# Reshaping an antibody Fv against a PqqD family protein

How can an antibody cover exposed hydrophobic side chains while also satisfying the backbone groups and charges beside them? This site on a PqqD family protein from Sphingomonadaceae posed that problem, with aromatic and aliphatic residues on its strands, a polar loop and a neighboring helix. All structures and binding changes described here were computed, not measured.

Target sequence: MTNKFQRADGVFDAPLYEATVLLSVETSRYHELNDVGARVWALLDVPKSSDELVAILAAEFEVTPEDCRADIDMFLASLRHRKLIREL

Starting Fv: VH: QVQLQQSGAEVKKPGESLKISCEASGYNFPLYLLGWVRQMPGKGLEWMGIILPLPSATRYSPPFQGQVTITADRSITTAYLEWSSLKASDTAMYYCARVGDHEEGYGFNPWGQGTLVTVSS VL: DIQMTQSPDSLAVSLGERATINCESSQTLFDSEDNGNFLAWYQQKPGQPPKLLISWASNRASGVPDRFSGSGSGTSFTLTISSLQAEDVAVYYCQQWYEQPSTFGQGTRLEIK

A model of the two together, with the target as the first chain:
């Protein structure tokens, strides 16, 4: 069973310098995203599962799904911990 | 240089409305959280709430929810604290302050100079 | 809500001596992903707004003299002034931003003995 993820309420993105920064009014915190994280966040403009994200990002970075899955899953877990996304 | 300039002291009667201001300069006002802090005479500091000016998202400490309204006008980089009906217990010094980002450690820096609000009959 | 309790409520310290102010939180302020404690210290001199001294429990803000240091982790934190100067007469506050609502300690008044 693969649940979808979506952006949490009260979290806003903005470009800052050369990075994407997430600003959470719910936690009063700022989170700078690396390039991969910024792409994951952009793709979550609509809910997507981990499998969907892996497929898209593996193609974009020209790597196999196996090569990037652990990183993407770890990143999604970090976003959930920080209350920036939620699992549906 | 990051600066927060607050409006001047106010003397009001119970039941009157009031809107005090905090004008920001020297930083990217729309993208930093700004907070309001109350200090009652002779008392400590109380976190009232915050606003992210873009898109004017707010959160309040429970005692202040429904008691005040925090707003922002990005065109003049100014935040506001507003009461629709003042009480004598609203007599206090009110500070605005910018919340630092992660690298800055999220502390309030800088603070405005404060706006003294006196509410008496 | 996280309660912040400072001790002592007031203290008097001779010029050049060490001053120690403690702050305890009702729950941990440490986050393992940020590897840091969400605690700040402020100085408020008479008639002035508060001024940030310390963030992340131990990081001095820009322009803060070396005599100010912060330490501690989890639920127990300390502000130390290693050699008290006359200009250090103030009320000192700790603040947590681990969760909303953010809360301040009740303050500690520091005076010259």
């Amino acid at each position: 069973m693969t649940n979808k993820f979506q952006r949490a309420d009260g979290v806003f993105d903005a470009p800052l310098y050369e990075a994407t920064v997430l600003l959470s009014v719910e936690t009063s915190r700022y989170h700078e995203l690396n390039d991969v994280g910024a792409r994951v966040w952009a793709l979550l403009d609509v809910p997507k599962s981990s499998d969907e994200l892996v497929a898209i990002l593996a193609a974009e970075f020209e790597v196999t799904p196996e090569d990037c899955r652990a990183d993407i899953d770890m990143f999604l877990a970090s976003l959930r911990h920080r209350k920036l996304i939620r699992e549906l | 240089q990051v600066q927060l300039q607050q409006s001047g002291a106010e003397v009001k009667k119970p039941g009157e409305s009031l809107k005090i201001s905090c004008e920001a300069s020297g930083y990217n006002f729309p993208l930093y959280l700004l907070g309001w802090v109350r200090q009652m005479p002779g008392k400590g500091l109380e976190w009232m709430g915050i606003i992210l000016p873009l898109p004017s998202a707010t959160r309040y400490s429970p005692p202040f929810q429904g008691q005040v309204t925090i707003t922002a006008d990005r065109s003049i980089t100014t935040a506001y604290l507003e009461w629709s009906s003042l009480k004598a217990s609203d007599t206090a010094m009110y500070y605005c302050a910018r919340v630092g980002d992660h690298e800055e450690g999220y502390g309030f820096n800088p603070w405005g100079q404060g706006t003294l609000v006196t509410v008496s009959s | 809500d996280i309660q912040m309790t400072q001790s002592p409520d007031s203290l008097a310290v001779s010029l050049g001596e060490r001053a120690t102010i403690n702050c305890e939180s009702s729950q941990t302020l440490f986050d393992s992903e940020d590897n840091g404690n969400f605690l700040a210290w402020y100085q408020q001199k008479p008639g002035q707004p508060p001024k940030l001294l310390i963030s992340w429990a131990s990081n001095r803000a820009s322009g803060v003299p070396d005599r100010f240091s912060g330490s501690g982790s989890g639920t127990s934190f300390t502000l130390t002034i290693s050699s008290l100067q006359a200009e250090d007469v103030a009320v000192y506050y700790c603040q947590q931003w681990y969760e909303q609502p953010s809360t301040f300690g009740q303050g500690t008044r520091l005076e010259i003995k």

Numbering is sequential along each chain. Antibody residues are marked VH or VL, and unmarked residues belong to the target.

## VL Gln100Ala

In the starting Fv, the first running best, VL Gln100 hydrogen-bonded to Ser28 and the backbone of Val25 and Glu26. The alanine substitution reduced predicted affinity and was dropped. No reliable pose emerged, but alanine's inability to form side-chain hydrogen bonds was a likely cause.

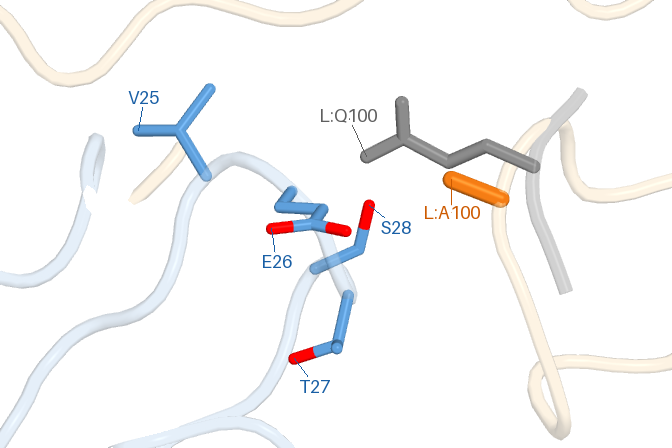
VL Gln100Ala beside target Val25 to Ser28, with the old side chain gray, the new one orange and target residues blue. In every panel, a dashed line is a polar contact in that particular model; the discussion ignores those that don't recur across predictions.

## VH Leu52Tyr, VL Asp31Ser and VL Tyr98Glu

VH Leu52 lay against Phe12, Leu23 and Val25, VL Asp31 hydrogen-bonded to His81, and the VL Tyr98 backbone bonded to Arg29. The prediction was that replacing them together weakened binding. The complex could not be modelled confidently, and no single substitution could be blamed.

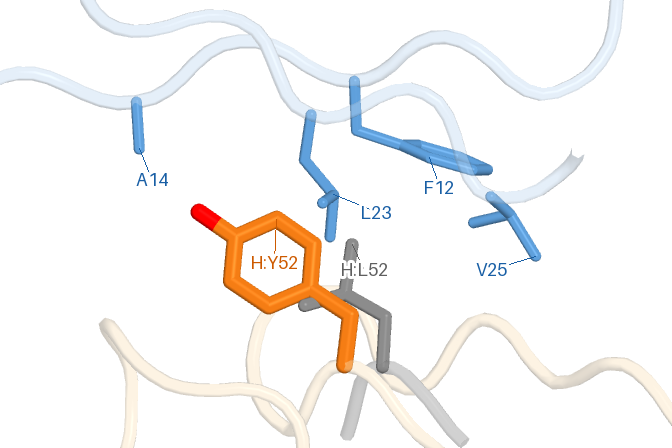
VH Leu52Tyr with target Phe12, Ala14, Leu23 and Val25.

## VH Leu52Asp

This design changed only the leucine facing Phe12, Leu23 and Val25. Engineered into the running best, aspartate loosened predicted binding. Its placement was uncertain, but a charge probably suited this hydrophobic patch poorly.

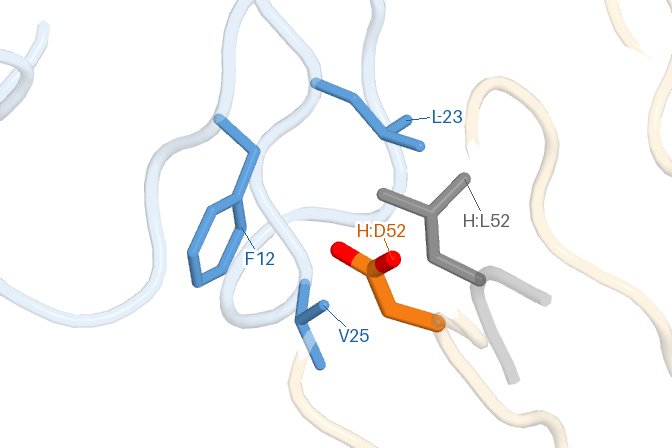
VH Leu52Asp with target Phe12, Leu23 and Val25.

## VL Tyr98Trp

VL Tyr98 used its backbone to hydrogen-bond to Arg29. Tryptophan was evaluated for its effect on binding, and the computed call was neutral, so tyrosine stayed. The bond persisted, suggesting that either aromatic side chain could support it.

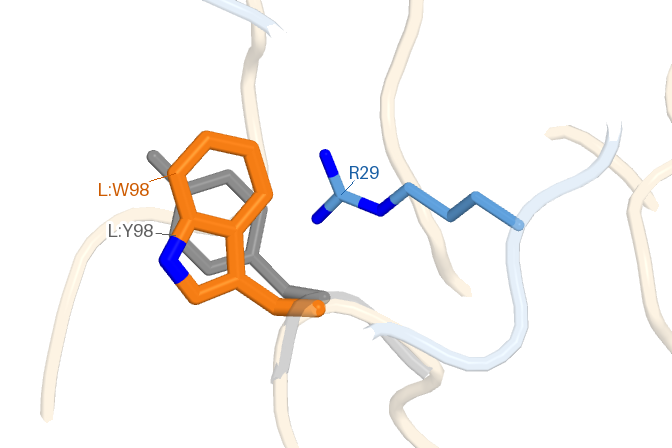
VL Tyr98Trp beside target Arg29.

## VH Asp101Glu

VH Asp101 rested against Tyr30. The glutamate substitution was neutral with respect to predicted affinity and was not kept. Glutamate only grazed Tyr30, while VH Tyr32 and the VH Val99 backbone gained contact with it, perhaps compensating.

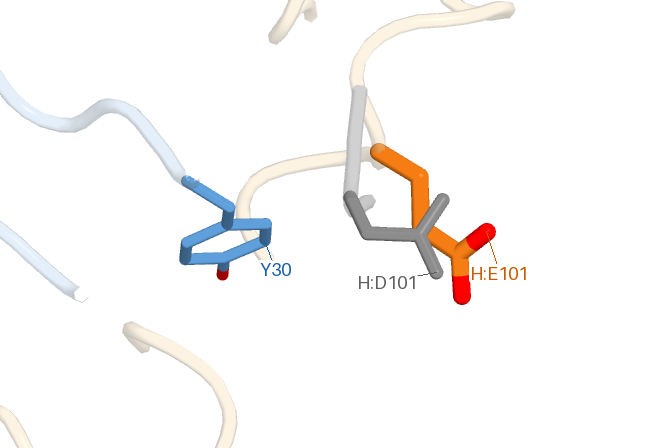
VH Asp101Glu beside target Tyr30.

## VH Leu31Asp

VH Leu31 touched Ala14. The prediction was that aspartate left binding about unchanged, so leucine remained. Aspartate lay against Pro15 and Leu16, and its backbone bonded to Tyr30, while VH Leu33 lost its hold on Tyr30. These and other shifts may have cancelled out.

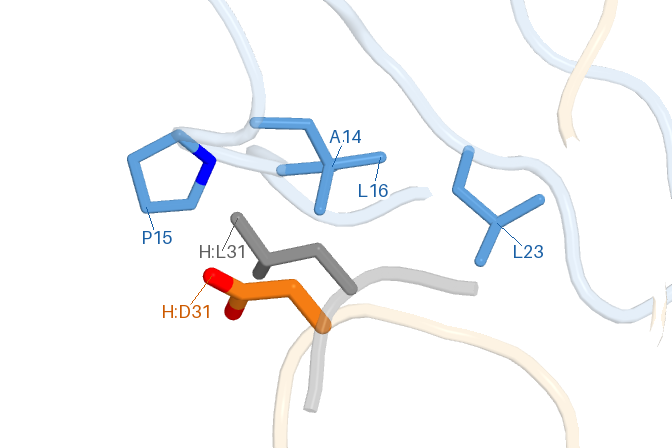
VH Leu31Asp with target Ala14, Pro15, Leu16 and Leu23.

## VL Ser102Tyr

VL Ser102 had no consistent contact with the target. Built into the running best, tyrosine tightened predicted binding and was carried forward. It packed against Ser28 and hydrogen-bonded to both that residue and the Thr27 backbone. The longer side chain probably brought a hydroxyl to a loop that serine could not reach, although VH contacts also shifted.

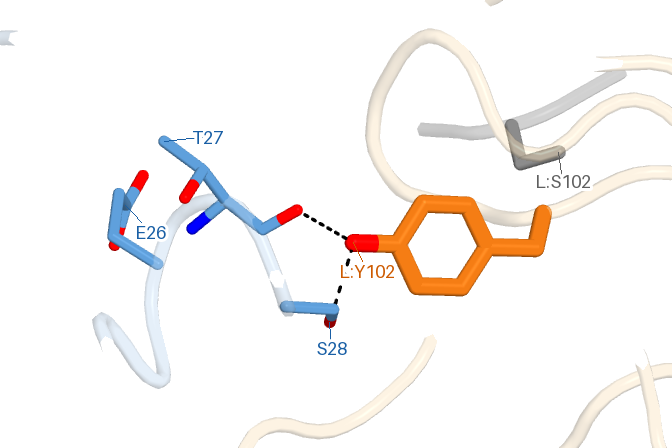
VL Ser102Tyr with target Glu26, Thr27 and Ser28.

## VH Pro55Ala

VH Pro55 sat against Phe12. Alanine was evaluated in its place, and the computed call was strongly favorable, making this design the running best. Alanine touched the same residue, so the contacts did not explain the large gain. Removing proline's ring may have let the loop settle with less strain.

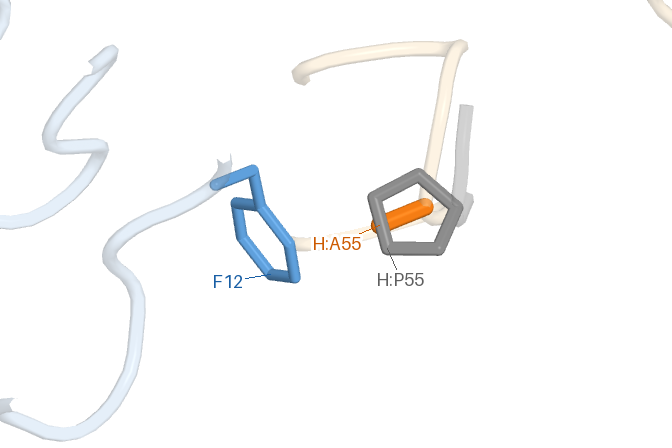
VH Pro55Ala beside target Phe12.

## VH His102Glu, VH Glu103Asp and VL Phe38Asp

VH His102 contacted Tyr17 and Tyr30 and hydrogen-bonded to Glu32. VH Glu103 touched Tyr17 near the like-charged Glu32, and VL Phe38 leaned on Arg29. Together, the substitutions sharply reduced predicted affinity and were discarded.

VL Asp38 formed a salt bridge with Arg29, but VH Glu102 only brushed Tyr30 and VH Asp103 disengaged. Lost packing and added negative charge near Glu32 plausibly outweighed the new ion pairing.

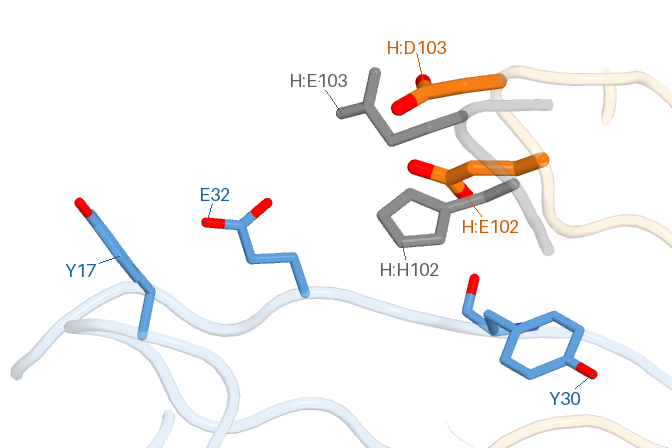
VH His102Glu and VH Glu103Asp with target Tyr17, Tyr30 and Glu32.

## VH Leu33Phe, VH Asp101Met and VL Trp97Arg

VH Leu33 touched Val25 and Ser28, VH Asp101 contacted Tyr30 and hydrogen-bonded to Tyr17, and VL Trp97 scarcely reached Arg29. The prediction was that these substitutions strengthened binding, and all three entered the running best.

VH Phe33 spread across Leu23, Ser24, Val25, Ser28, Arg29 and Tyr30, with its backbone bonded to Tyr30. VH Met101, VH Tyr32 and VH Val99 also packed against Tyr30, and the VL Arg97 backbone bonded to Arg29. Broader coverage probably outweighed losses such as the salt bridge from VH Arg59 to Glu26, though this design could not apportion the credit.

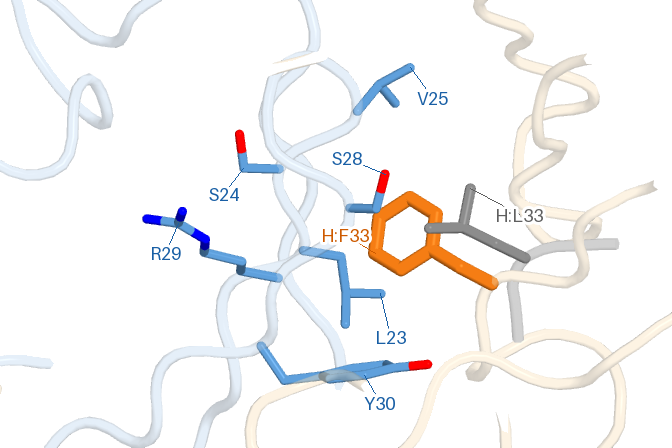
VH Leu33Phe with target Leu23 to Val25 and Ser28 to Tyr30.

## VL Gln100Asn

VL Gln100 bonded to Ser28 and the backbone of Val25 and Glu26. Introduced into the running best, asparagine preserved predicted binding but was not adopted. It retained only the Glu26 bond, while VL Arg97 gained one to the Ser28 backbone. Given the earlier loss with alanine, an amide that reached this loop seemed to matter more than its exact length.

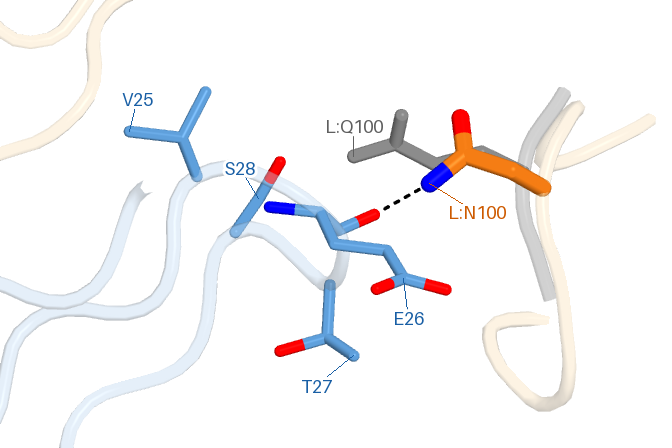
VL Gln100Asn beside target Val25 to Ser28.

## VL Phe38Asp, VL Gln100Gly and VL Tyr102Leu

VL Phe38 lay against Arg29, while VL Gln100 and VL Tyr102 hydrogen-bonded along the stretch from Val25 to Ser28. Their replacements were evaluated together, and the computed call was strongly unfavorable. Glycine made no lasting contact, and leucine only skimmed Ser28. New salt bridges to Arg29, including one from VL Asp38, apparently could not make up for the lost hydrogen bonds and packing.

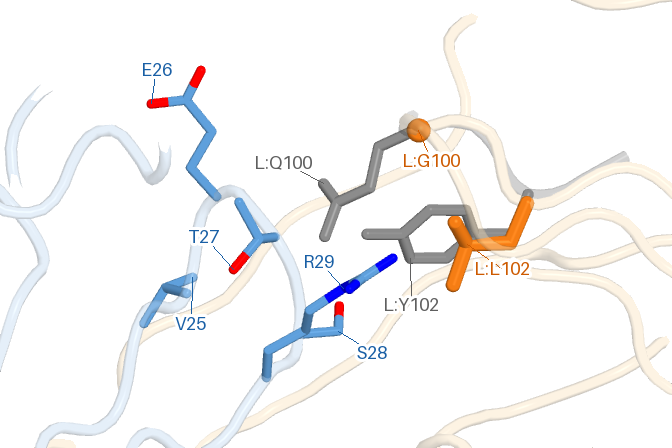
VL Gln100Gly and VL Tyr102Leu beside target Val25 to Arg29.

## VH Leu31Val, VH Ala55Arg and VL Phe38Trp

VH Leu31 touched Ala14 and Leu16, VH Ala55 met Phe12, and VL Phe38 met Arg29. The combined substitutions reduced predicted affinity and were set aside. Valine no longer reached Ala14, while arginine and tryptophan kept their predecessors' partners. Either the shorter reach or the added bulk could have been responsible.

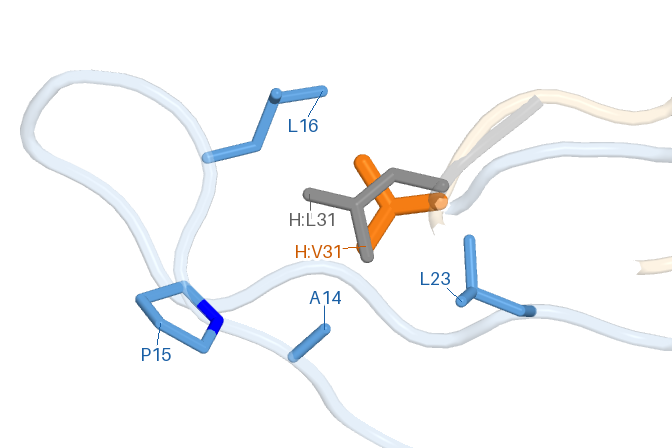
VH Leu31Val with target Ala14, Pro15, Leu16 and Leu23.

## VH Phe33Ala, VL Glu99Ser and VL Tyr102Ile

VH Phe33 covered the surface around Leu23 and Tyr30, VL Glu99 grazed Arg29, and VL Tyr102 bonded to the Thr27 backbone. The prediction was that this design greatly weakened binding. Alanine hardly reached Ser28, serine remained marginal, and isoleucine lost steady contact. Removing the aromatic side chains was the likeliest cause, although neither loss was tested alone.

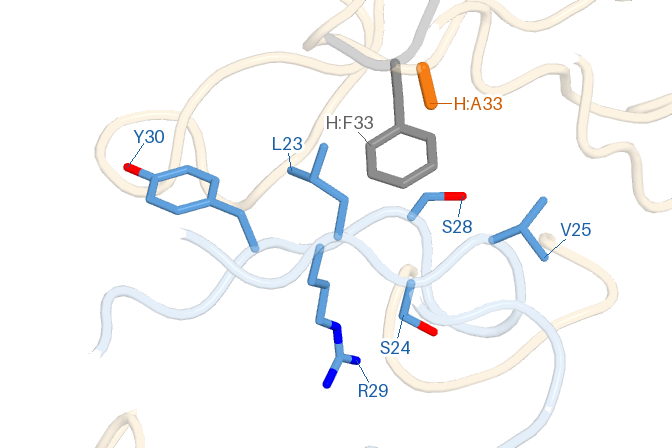
VH Phe33Ala with target Leu23 to Val25 and Ser28 to Tyr30.

## VL Arg97Met

VL Arg97 hydrogen-bonded through its backbone to Arg29. Engineered into the running best, methionine loosened predicted binding, so arginine stayed. The bond survived and other VL contacts appeared, but packing was lost between VH Leu31 and Ala14, VH Tyr32 and Tyr30, and VH Phe33 and Arg29. Arginine may therefore have helped indirectly, by positioning the neighboring VH loop.

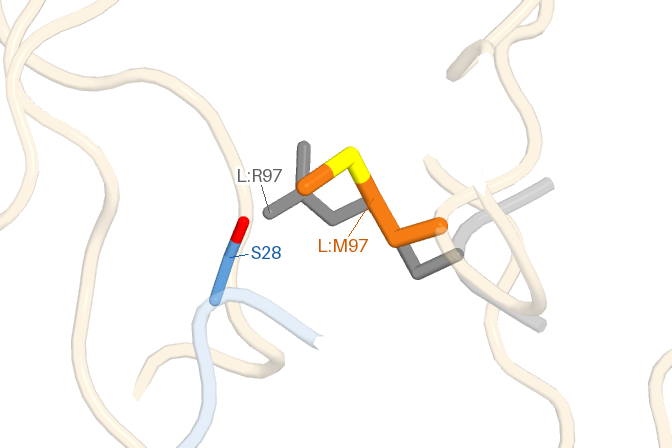
VL Arg97Met beside target Ser28.

## The resulting Fv

The overall best design combined VH Leu33Phe, VH Pro55Ala, VH Asp101Met, VL Trp97Arg and VL Ser102Tyr. It was predicted to bind far better than the start, and its interface was modelled with confidence.

Final Fv: VH: QVQLQQSGAEVKKPGESLKISCEASGYNFPLYFLGWVRQMPGKGLEWMGIILPLASATRYSPPFQGQVTITADRSITTAYLEWSSLKASDTAMYYCARVGMHEEGYGFNPWGQGTLVTVSS VL: DIQMTQSPDSLAVSLGERATINCESSQTLFDSEDNGNFLAWYQQKPGQPPKLLISWASNRASGVPDRFSGSGSGTSFTLTISSLQAEDVAVYYCQQRYEQPYTFGQGTRLEIK

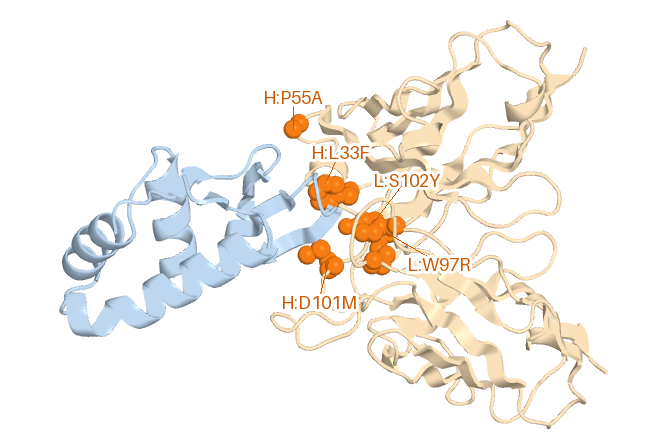
The final complex, with the target pale blue, the Fv pale orange and side chains that differ from the start as orange spheres.

## What this target wants from a binder

The predictions favored hydrophobic cover over the target's strands: leucine at VH 52 against Phe12, Leu23 and Val25, and alanine rather than proline at VH 55. They also favored, as a set, phenylalanine at VH 33 and methionine at VH 101 around Tyr30, with arginine at VL 97, where methionine was a poorer substitute. Along Val25 to Ser28, they favored side chains able to hydrogen-bond to the target's backbone, namely an amide at VL 100 and tyrosine at VL 102.

The predictions argued against aspartate at VH 52, against removing the VL 100 amide, and against combinations that gave up aromatic packing or loop hydrogen bonds, even when salt bridges to Arg29 came in exchange.